How does a small helical protein grip a surface where greasy side chains lie among charges and exposed backbone? This site on Aurora kinase, built largely from strands and loops, poses that problem: a binder has to cover the nonpolar parts without leaving buried polar groups unpaired.

The target sequence is: MAGAPRTTDADLRLRTKTAEAVNRNRMPPPPPPPVPQNRPPCRRDSTDAKPQRLHLGLFEIGRPLGKGKFGRVYLVKHRQSGFLCALKVLEKAQIARENAEVHVRREIEVHGVLRHPGVLGFYNWFHDSRRIYLILEYAAGGELYRSLQKEGRFPERRAAKYAAQVAAALRYLHSKNVMHRDIKPENILVGLYGELKLADFGYSVHSPSNRRDTLCGTLDYLPPEMLAASKADYSRAIDQWTLGVLTYEFLTGEAPFEDSPLSTKRRIVSGDMKPLPASVSREAKDFVHSLLVLDPSKRLSFDDALEHPWILKHCDAE

The starting minibinder, 65 residues long, is: MKKKLPKEQREYFLAIFEIMMADLSEEERKKKIKEQKEKFKPLIKILDKLWKEVKKELKEILEEE

The predicted pose of the binder on its target:
Amino acid sequence: MAGAPRTTDADLRLRTKTAEAVNRNRMPPPPPPPVPQNRPPCRRDSTDAKPQRLHLGLFEIGRPLGKGKFGRVYLVKHRQSGFLCALKVLEKAQIARENAEVHVRREIEVHGVLRHPGVLGFYNWFHDSRRIYLILEYAAGGELYRSLQKEGRFPERRAAKYAAQVAAALRYLHSKNVMHRDIKPENILVGLYGELKLADFGYSVHSPSNRRDTLCGTLDYLPPEMLAASKADYSRAIDQWTLGVLTYEFLTGEAPFEDSPLSTKRRIVSGDMKPLPASVSREAKDFVHSLLVLDPSKRLSFDDALEHPWILKHCDAE
Amino acid sequence: MKKKLPKEQREYFLAIFEIMMADLSEEERKKKIKEQKEKFKPLIKILDKLWKEVKKELKEILEEE
Repeated sequence: MAGAPRTTDADLRLRTKTAEAVNRNRMPPPPPPPVPQNRPPCRRDSTDAKPQRLHLGLFEIGRPLGKGKFGRVYLVKHRQSGFLCALKVLEKAQIARENAEVHVRREIEVHGVLRHPGVLGFYNWFHDSRRIYLILEYAAGGELYRSLQKEGRFPERRAAKYAAQVAAALRYLHSKNVMHRDIKPENILVGLYGELKLADFGYSVHSPSNRRDTLCGTLDYLPPEMLAASKADYSRAIDQWTLGVLTYEFLTGEAPFEDSPLSTKRRIVSGDMKPLPASVSREAKDFVHSLLVLDPSKRLSFDDALEHPWILKHCDAE
Repeated sequence: MKKKLPKEQREYFLAIFEIMMADLSEEERKKKIKEQKEKFKPLIKILDKLWKEVKKELKEILEEE
């Protein structure tokens, strides 16, 4: 039978109704906050002791900090205390249109239990009829990508300190059976004290539609096993490769396989990285080459990365 | 110029968030938040200055429509 004529009026109405249904109340409600069980009630005349109900009115909305796939991130102030945080707003209608309800739920569940200095703080979340709101740490230094663009590249001491922080955070994630799978400069924020914070934990699977708006492009960070189209295991070694690409970019200001899209894919699959400049130290070159290995099983582990001579040289100088 | 927030910001956030989620009456919560604000008063001044800059920036954006 020939392909059906384009969408019938009923088909369009069904797709519209599905999006509206998810937008209105099809999204599963967020899990309730943990409530202590069997705790005796507080006996007070004027009030019963209970957690504050989270809602948008608790916050004064400030300027936008960025735009995500499902909405925007805002700098906000908690009215009562004056603390500043980031509020990631996710549009339920957009999530429904992208059929991404499971991915959003996993972002909340995965990110919400992570506690590490190198991972962006996730404080809590709430929702209303139209939106899901994530209450996140405000990373005052903004995106690492912007610092890299402004400076061109980082001195080796700073690049080593950054690589160590990312490696430590990734090791922590792996100890929790979490693979980030989308490490790139846009997903690394600079915290209050100049420290790096991994962010954006919603993507357990790389999507072609998850293209970033930067000059680097998502393709530059993909490991060869994801491009080879074999049914290769997507192991946690993906994150070791991405650390290598990231470290190369810290040192040079460029991605190691950057070229036209077709040439970039060929270079990645063949391991044809651009040579590191002669000005880059031998130890730094060894660190990068030990991560950018085609065979995922032979990539430098995070334990060994944190003990690598390049890292020890610059991170023990304090 | 938004350069550095004091290193106390994480500590303050955690303290405030703990108070928000605790089983407290509204009166107890207000009292505990007030205590934390006094403890972190230098940080609060910095946050207020930052927020004033944010509000000024937002006003400029709205006027460009």

The binder meets the target with two helices and the loop between them. Every structure and outcome here comes from computed predictions, not from measurements of affinity.

What happens when the binder's Glu8 goes to Lys and Trp51 to Tyr? Predicted affinity decreases sharply. Glu8 made a backbone hydrogen bond to target Tyr193, while Trp51 spread across target strand residues including Leu75, Val76 and Leu84 and hydrogen-bonded to Glu60. A smaller ring may cover that patch poorly, but the mutant cannot be placed reliably, and either substitution could be responsible.

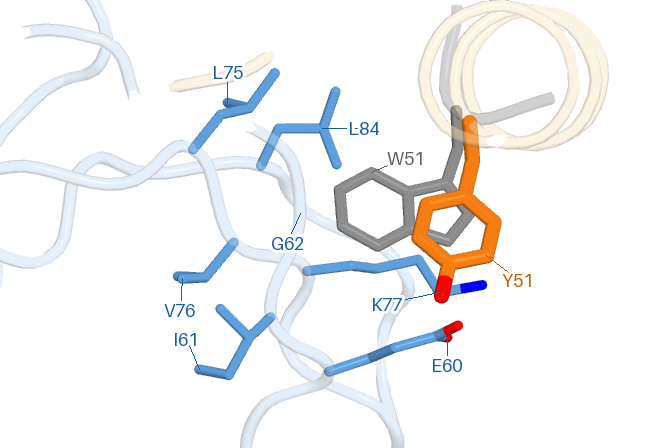
Trp51 to Tyr, overlaid on the earlier pose, with the old side chain gray, the new one orange and target residues including Glu60, Leu75 and Leu84 blue. The close-ups each come from a single predicted structure, whose polar contacts are dashed; a bond that most other predictions lack is treated as absent in the text.

How about Lys7 to Asn, Trp51 to Arg and Glu57 to Tyr? Predicted affinity is again far lower, and the binding geometry is uncertain. Lys7 lay against target Tyr193, and Glu57 formed a salt bridge with target Arg63. Replacing the broad indole at 51 with a charge is a plausible cost, though it is not tested alone.

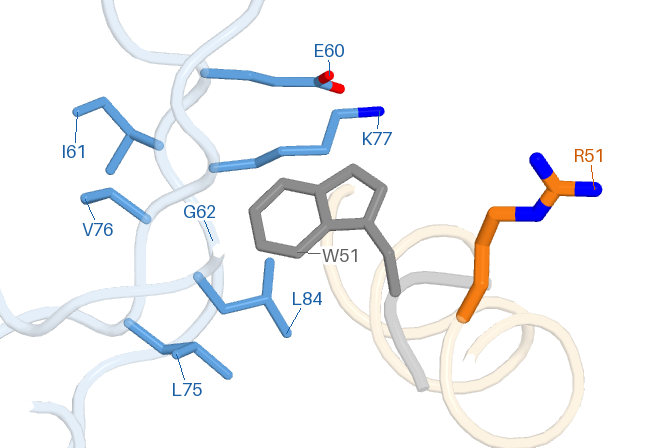
Trp51 to Arg, overlaid on the earlier pose beside target Glu60, Leu75 and Lys77.

What do Asp23 to Gln, Ile33 to His and Leu50 to Phe do together? The modelled interface deteriorates badly. Originally, Asp23 paired with target Arg39, Ile33 rested on target Gln80 and Ser81, and Leu50 met target Leu84. With no trustworthy new structure, the lost charge and the bulkier rings are all suspects.

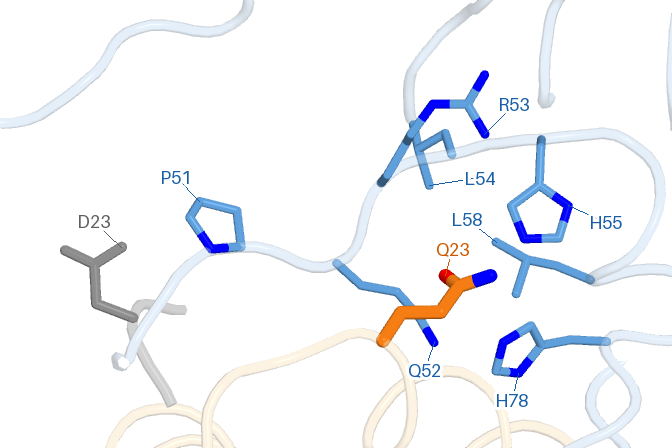
Asp23 to Gln on the earlier pose, with target Pro51, Gln52 and Arg53.

Along the first helix, what follows from Leu14 to Ala, Phe17 to Gln and Met21 to Arg? Predicted affinity decreases. Leu14 grazed target Tyr123, Phe17 covered Tyr123 and Asn124, and Met21 touched target Leu54. The trio gives up hydrophobic surface, but its new contacts cannot be established.

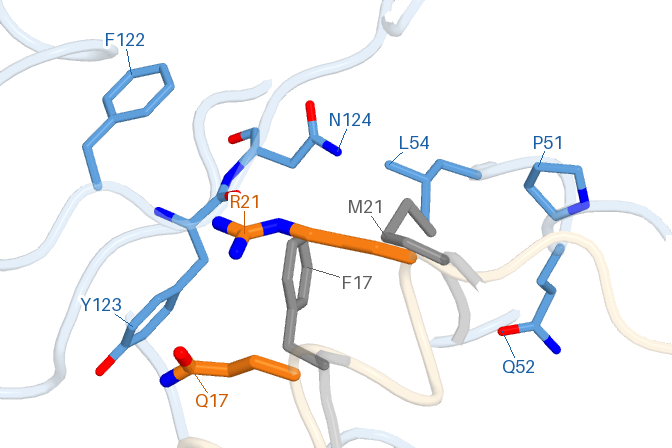
Met21 to Arg and Phe17 to Gln on the earlier pose, near target Leu54, Tyr123 and Asn124.

What does Ile33 to Asn do alone? It is predicted to destabilize the complex. No dependable arrangement emerges, but the result suggests that the spot beside target Gln80 and Ser81 suits a branched hydrocarbon better than an amide. Asparagine also tends to weaken helices.

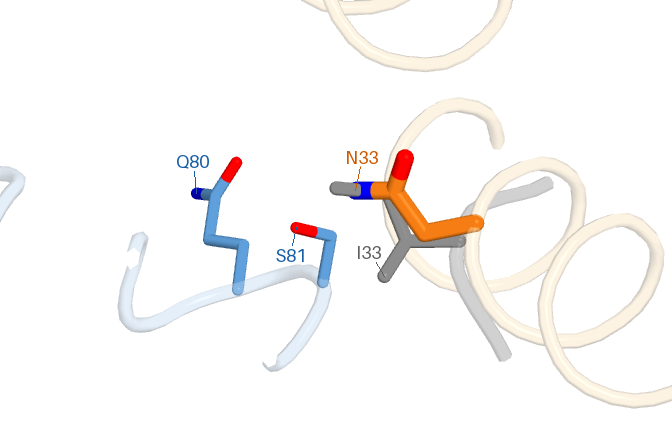
Ile33 to Asn beside target Gln80 and Ser81.

How does the binder respond to Tyr12 to Arg, Ile16 to Val and Asp23 to Glu? Predicted affinity is lower. Tyr12 and Ile16 both lay against target Ser81 and Phe83, with the tyrosine hydrogen-bonding to the serine's backbone. Disturbing that pair may matter, as may lengthening the acid at 23, but the mutant's placement is too uncertain to tell.

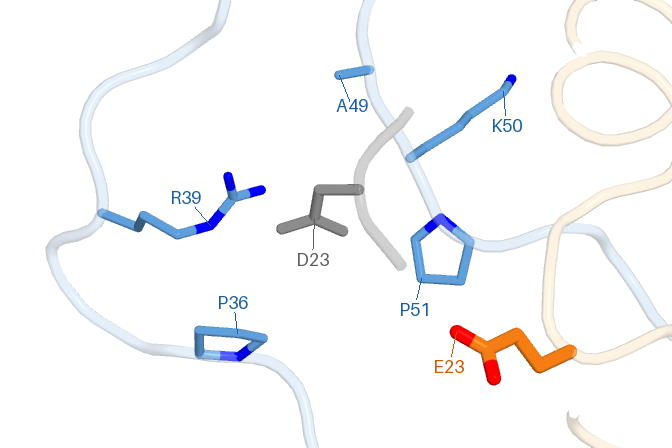
Asp23 to Glu on the earlier pose, with target Arg39, Ala49 and Lys50.

And Leu5 to Tyr, Tyr12 to Ile and Asp23 to His? Predicted affinity decreases steeply, with no clear docking position. Leu5 sat against target Ala140 and Leu192, where tyrosine might be crowded. Isoleucine also lacks Tyr12's hydroxyl, and histidine lacks Asp23's negative charge.

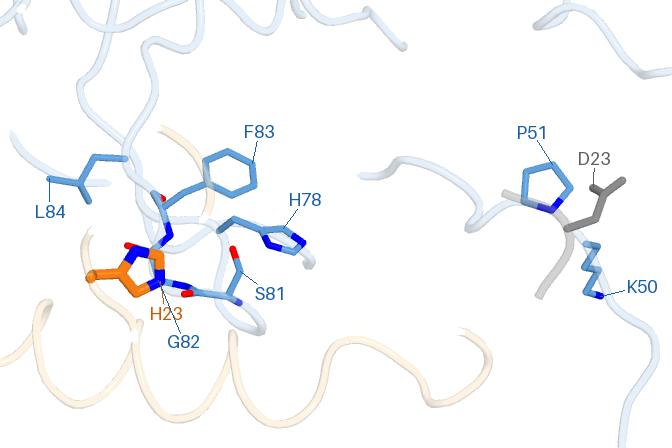
Asp23 to His on the earlier pose, with target residues including Lys50 and Pro51.

What comes of Leu5 to Ile, Met21 to Ile and Lys30 to Leu? The modelled interface deteriorates, so the starting sequence remains the best design so far. Lys30 only brushed target Gln80. Isoleucine's branching could alter the fit at target Leu192 or Leu54, though no reliable structure supports that guess.

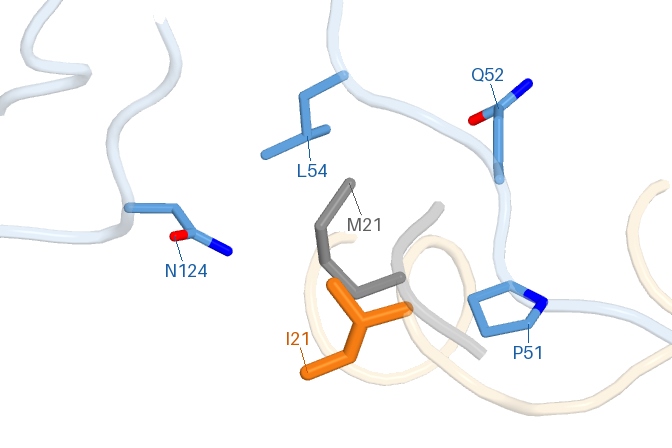
Met21 to Ile near target Pro51, Gln52 and Leu54.

What about Met21 to Arg by itself? Predicted affinity increases, and the substitution is kept. Methionine's contact with target Leu54 gives way to glancing contacts with Pro51 and Tyr123, while binder Phe17 and Asp23 lose some packing. These contacts do not explain the gain.

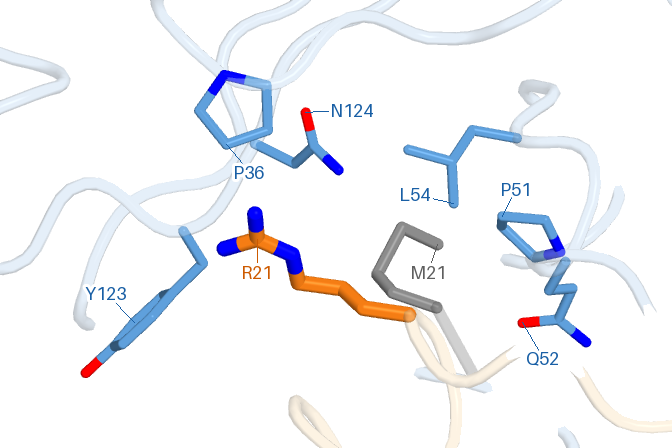
Met21 to Arg among target Pro51, Leu54 and Tyr123.

From there, how do Arg21 to Ile and Ser25 to Arg fare? Predicted affinity is lower, and neither is retained. In the loop, Arg25 gains a salt bridge to target Asp48, which serine hardly reached, while Ile21 only skims target Pro51. Losing Arg21 may outweigh the new charge pair, but the effects are not separated.

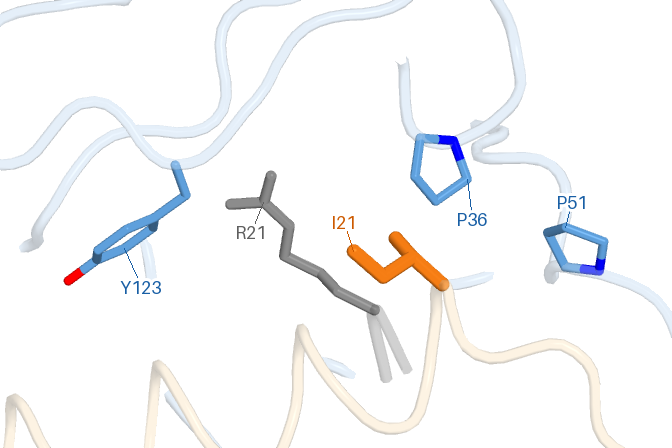
Arg21 to Ile with target Pro36, Pro51 and Tyr123.

What is the effect of Leu14 to Ala, Ser25 to Thr and Leu58 to Tyr? The modelled interface improves, and all three carry forward. Thr25 settles against target Thr47 and Ala49, and Tyr58 trades leucine's contact with target Gly62 for Arg63 and Pro64. Aromatic rings often lie well against arginine and proline. The added packing may offset Ala14 releasing target Tyr123 and Val54 leaving target Gly62.

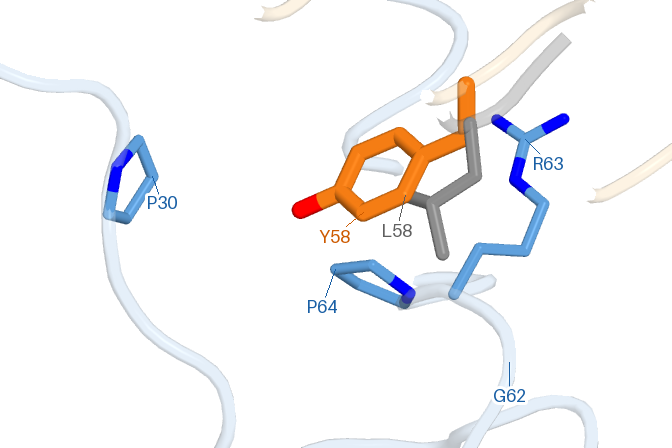
Leu58 to Tyr near target Gly62, Arg63 and Pro64, with the old binder overlaid on the new pose.

Where do Asp23 to Pro and Lys55 to Met lead? The pair is predicted to stabilize the complex and joins the best design so far. Pro23 rests on target Lys50, which aspartate was only grazing, and may stiffen the loop. Met55 exchanges lysine's salt bridge to target Glu60 for contact with Gly62, whose lack of a side chain leaves room for close approach.

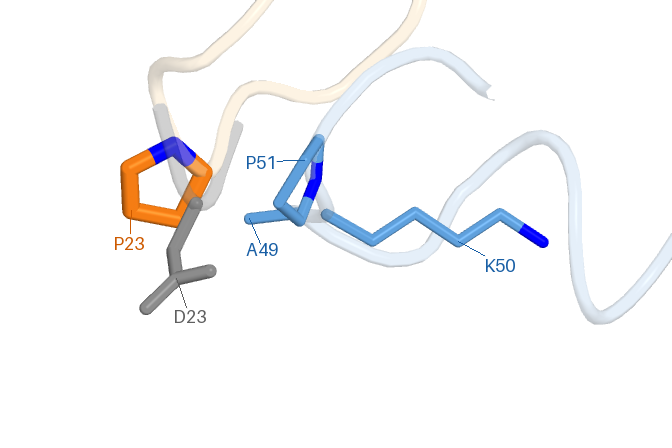
Asp23 to Pro beside target Ala49, Lys50 and Pro51.

What if Pro6 goes to Met, Met20 to Gly and Ile44 to Leu? Predicted affinity is about the same, and the mutant is set aside. Position 6 still touches target Tyr193 and Glu195, and position 44 stays peripheral. Gly20 loses methionine's packing on target Gln52 and His78 but preserves the backbone hydrogen bond to Gln52, perhaps limiting the cost.

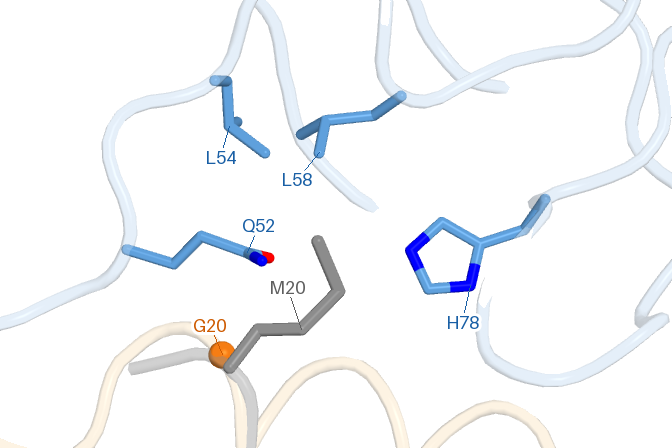
Met20 to Gly near target Gln52, Leu54 and His78.

On the second helix, what does Val54 to Gln bring? Predicted affinity is essentially unchanged, so valine stays. Glutamine keeps the contacts with target Arg63 and Leu75 and adds a hydrogen bond to Arg63, which also pairs with binder Glu57. These polar gains may merely repay the cost of displacing water.

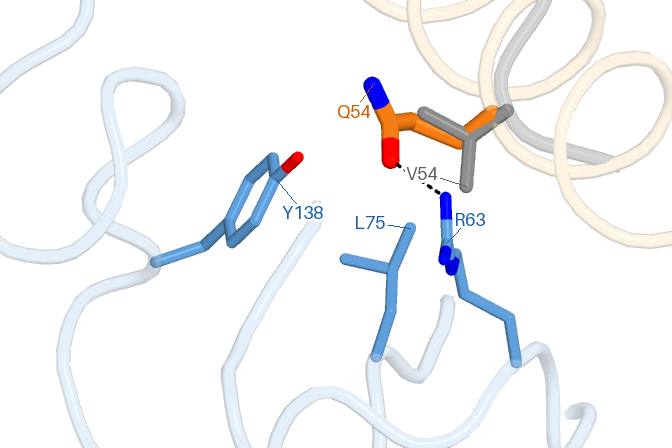
Val54 to Gln with target Arg63, Leu75 and Tyr138.

How do Pro6 to Met, Gln9 to His, Phe13 to Leu and Phe17 to Gln combine? Predicted affinity is higher, and all four are adopted. Where Gln9 made only faint contacts, His9 fits against target Phe83 and Tyr193 and hydrogen-bonds to the latter, a plausible source of the gain. Met6 and Leu13 keep their predecessors' partners, while Gln17 largely withdraws from the target. Ala14, Gln17 and Arg21, unfavorable as a trio earlier, are now all present, which suggests that context matters.

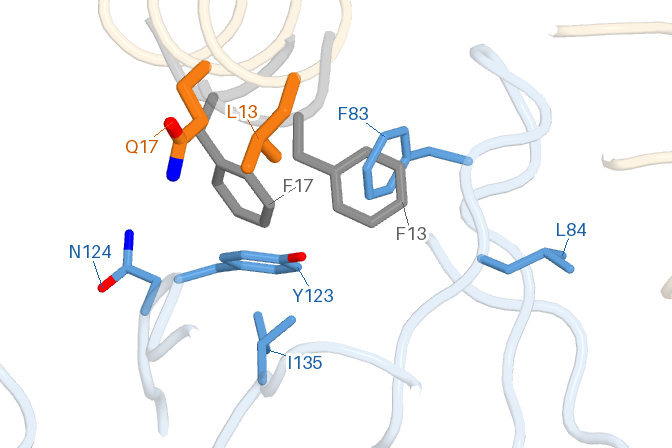
Phe17 to Gln and Phe13 to Leu near target Phe83, Tyr123 and Asn124.

What happens with Arg29 to Gln? Predicted affinity decreases, and arginine stays. Arg29 hydrogen-bonded to the backbone of target Lys50 and lay against Gln52, whereas the shorter glutamine makes only light contact. Binder Met20 and Pro23 also lose their holds on Gln52 and Lys50, respectively, so arginine probably helps organize this whole region.

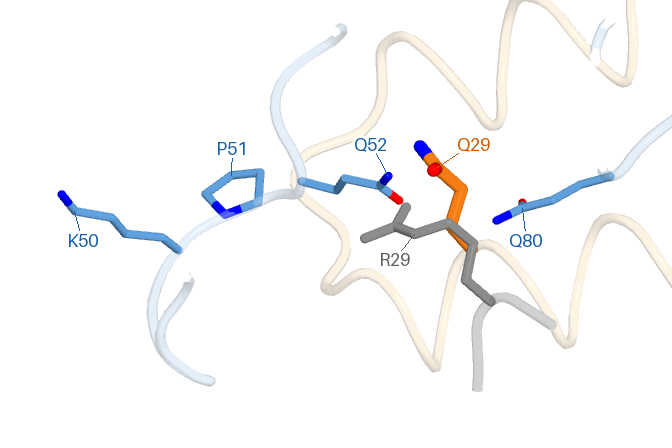
Arg29 to Gln beside target Lys50, Gln52 and Gln80.

The best design overall carries Met6, His9, Leu13, Ala14, Gln17, Arg21, Pro23, Thr25, Met55 and Tyr58. Its predicted affinity is far higher than the starting design's, and its interface is modelled with confidence.

Its sequence is: MKKKLMKEHREYLAAIQEIMRAPLTEEERKKKIKEQKEKFKPLIKILDKLWKEVMKEYKEILEEE

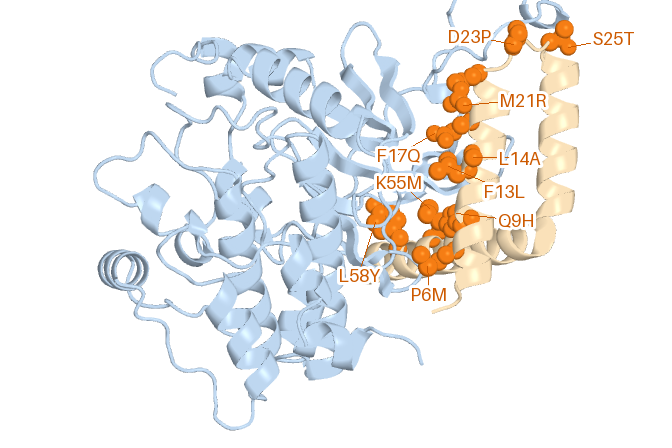
The final complex, with the target pale blue, the binder pale orange and side chains that differ from the start as orange spheres.

The predictions favor broad, mostly nonpolar coverage of the target's strands. Binder Trp51 spans the patch around target Leu75 and Leu84, flanked by Leu47, Leu50, Val54 and Met55, with Tyr58 against target Arg63 and Pro64. On the first helix, they favor rings that both pack and hydrogen-bond: His9 at target Tyr193 and Tyr12 at target Ser81. Nearby, binder position 13 can be leucine, while position 33 prefers isoleucine to asparagine.

Along the target's Lys50 to Gln52 loop, the favored design offers backbone hydrogen bonds from Met20 and Leu24, compact Pro23 and Thr25 side chains nearby, and the long hydrogen-bond donor Arg29. Arginine is also preferred at 21, for unclear reasons. The predictions argue against shortening Arg29 and, less directly, against replacing Trp51 or Tyr12, which change only alongside other residues. An extra salt bridge or hydrogen bond is no guarantee of higher predicted affinity.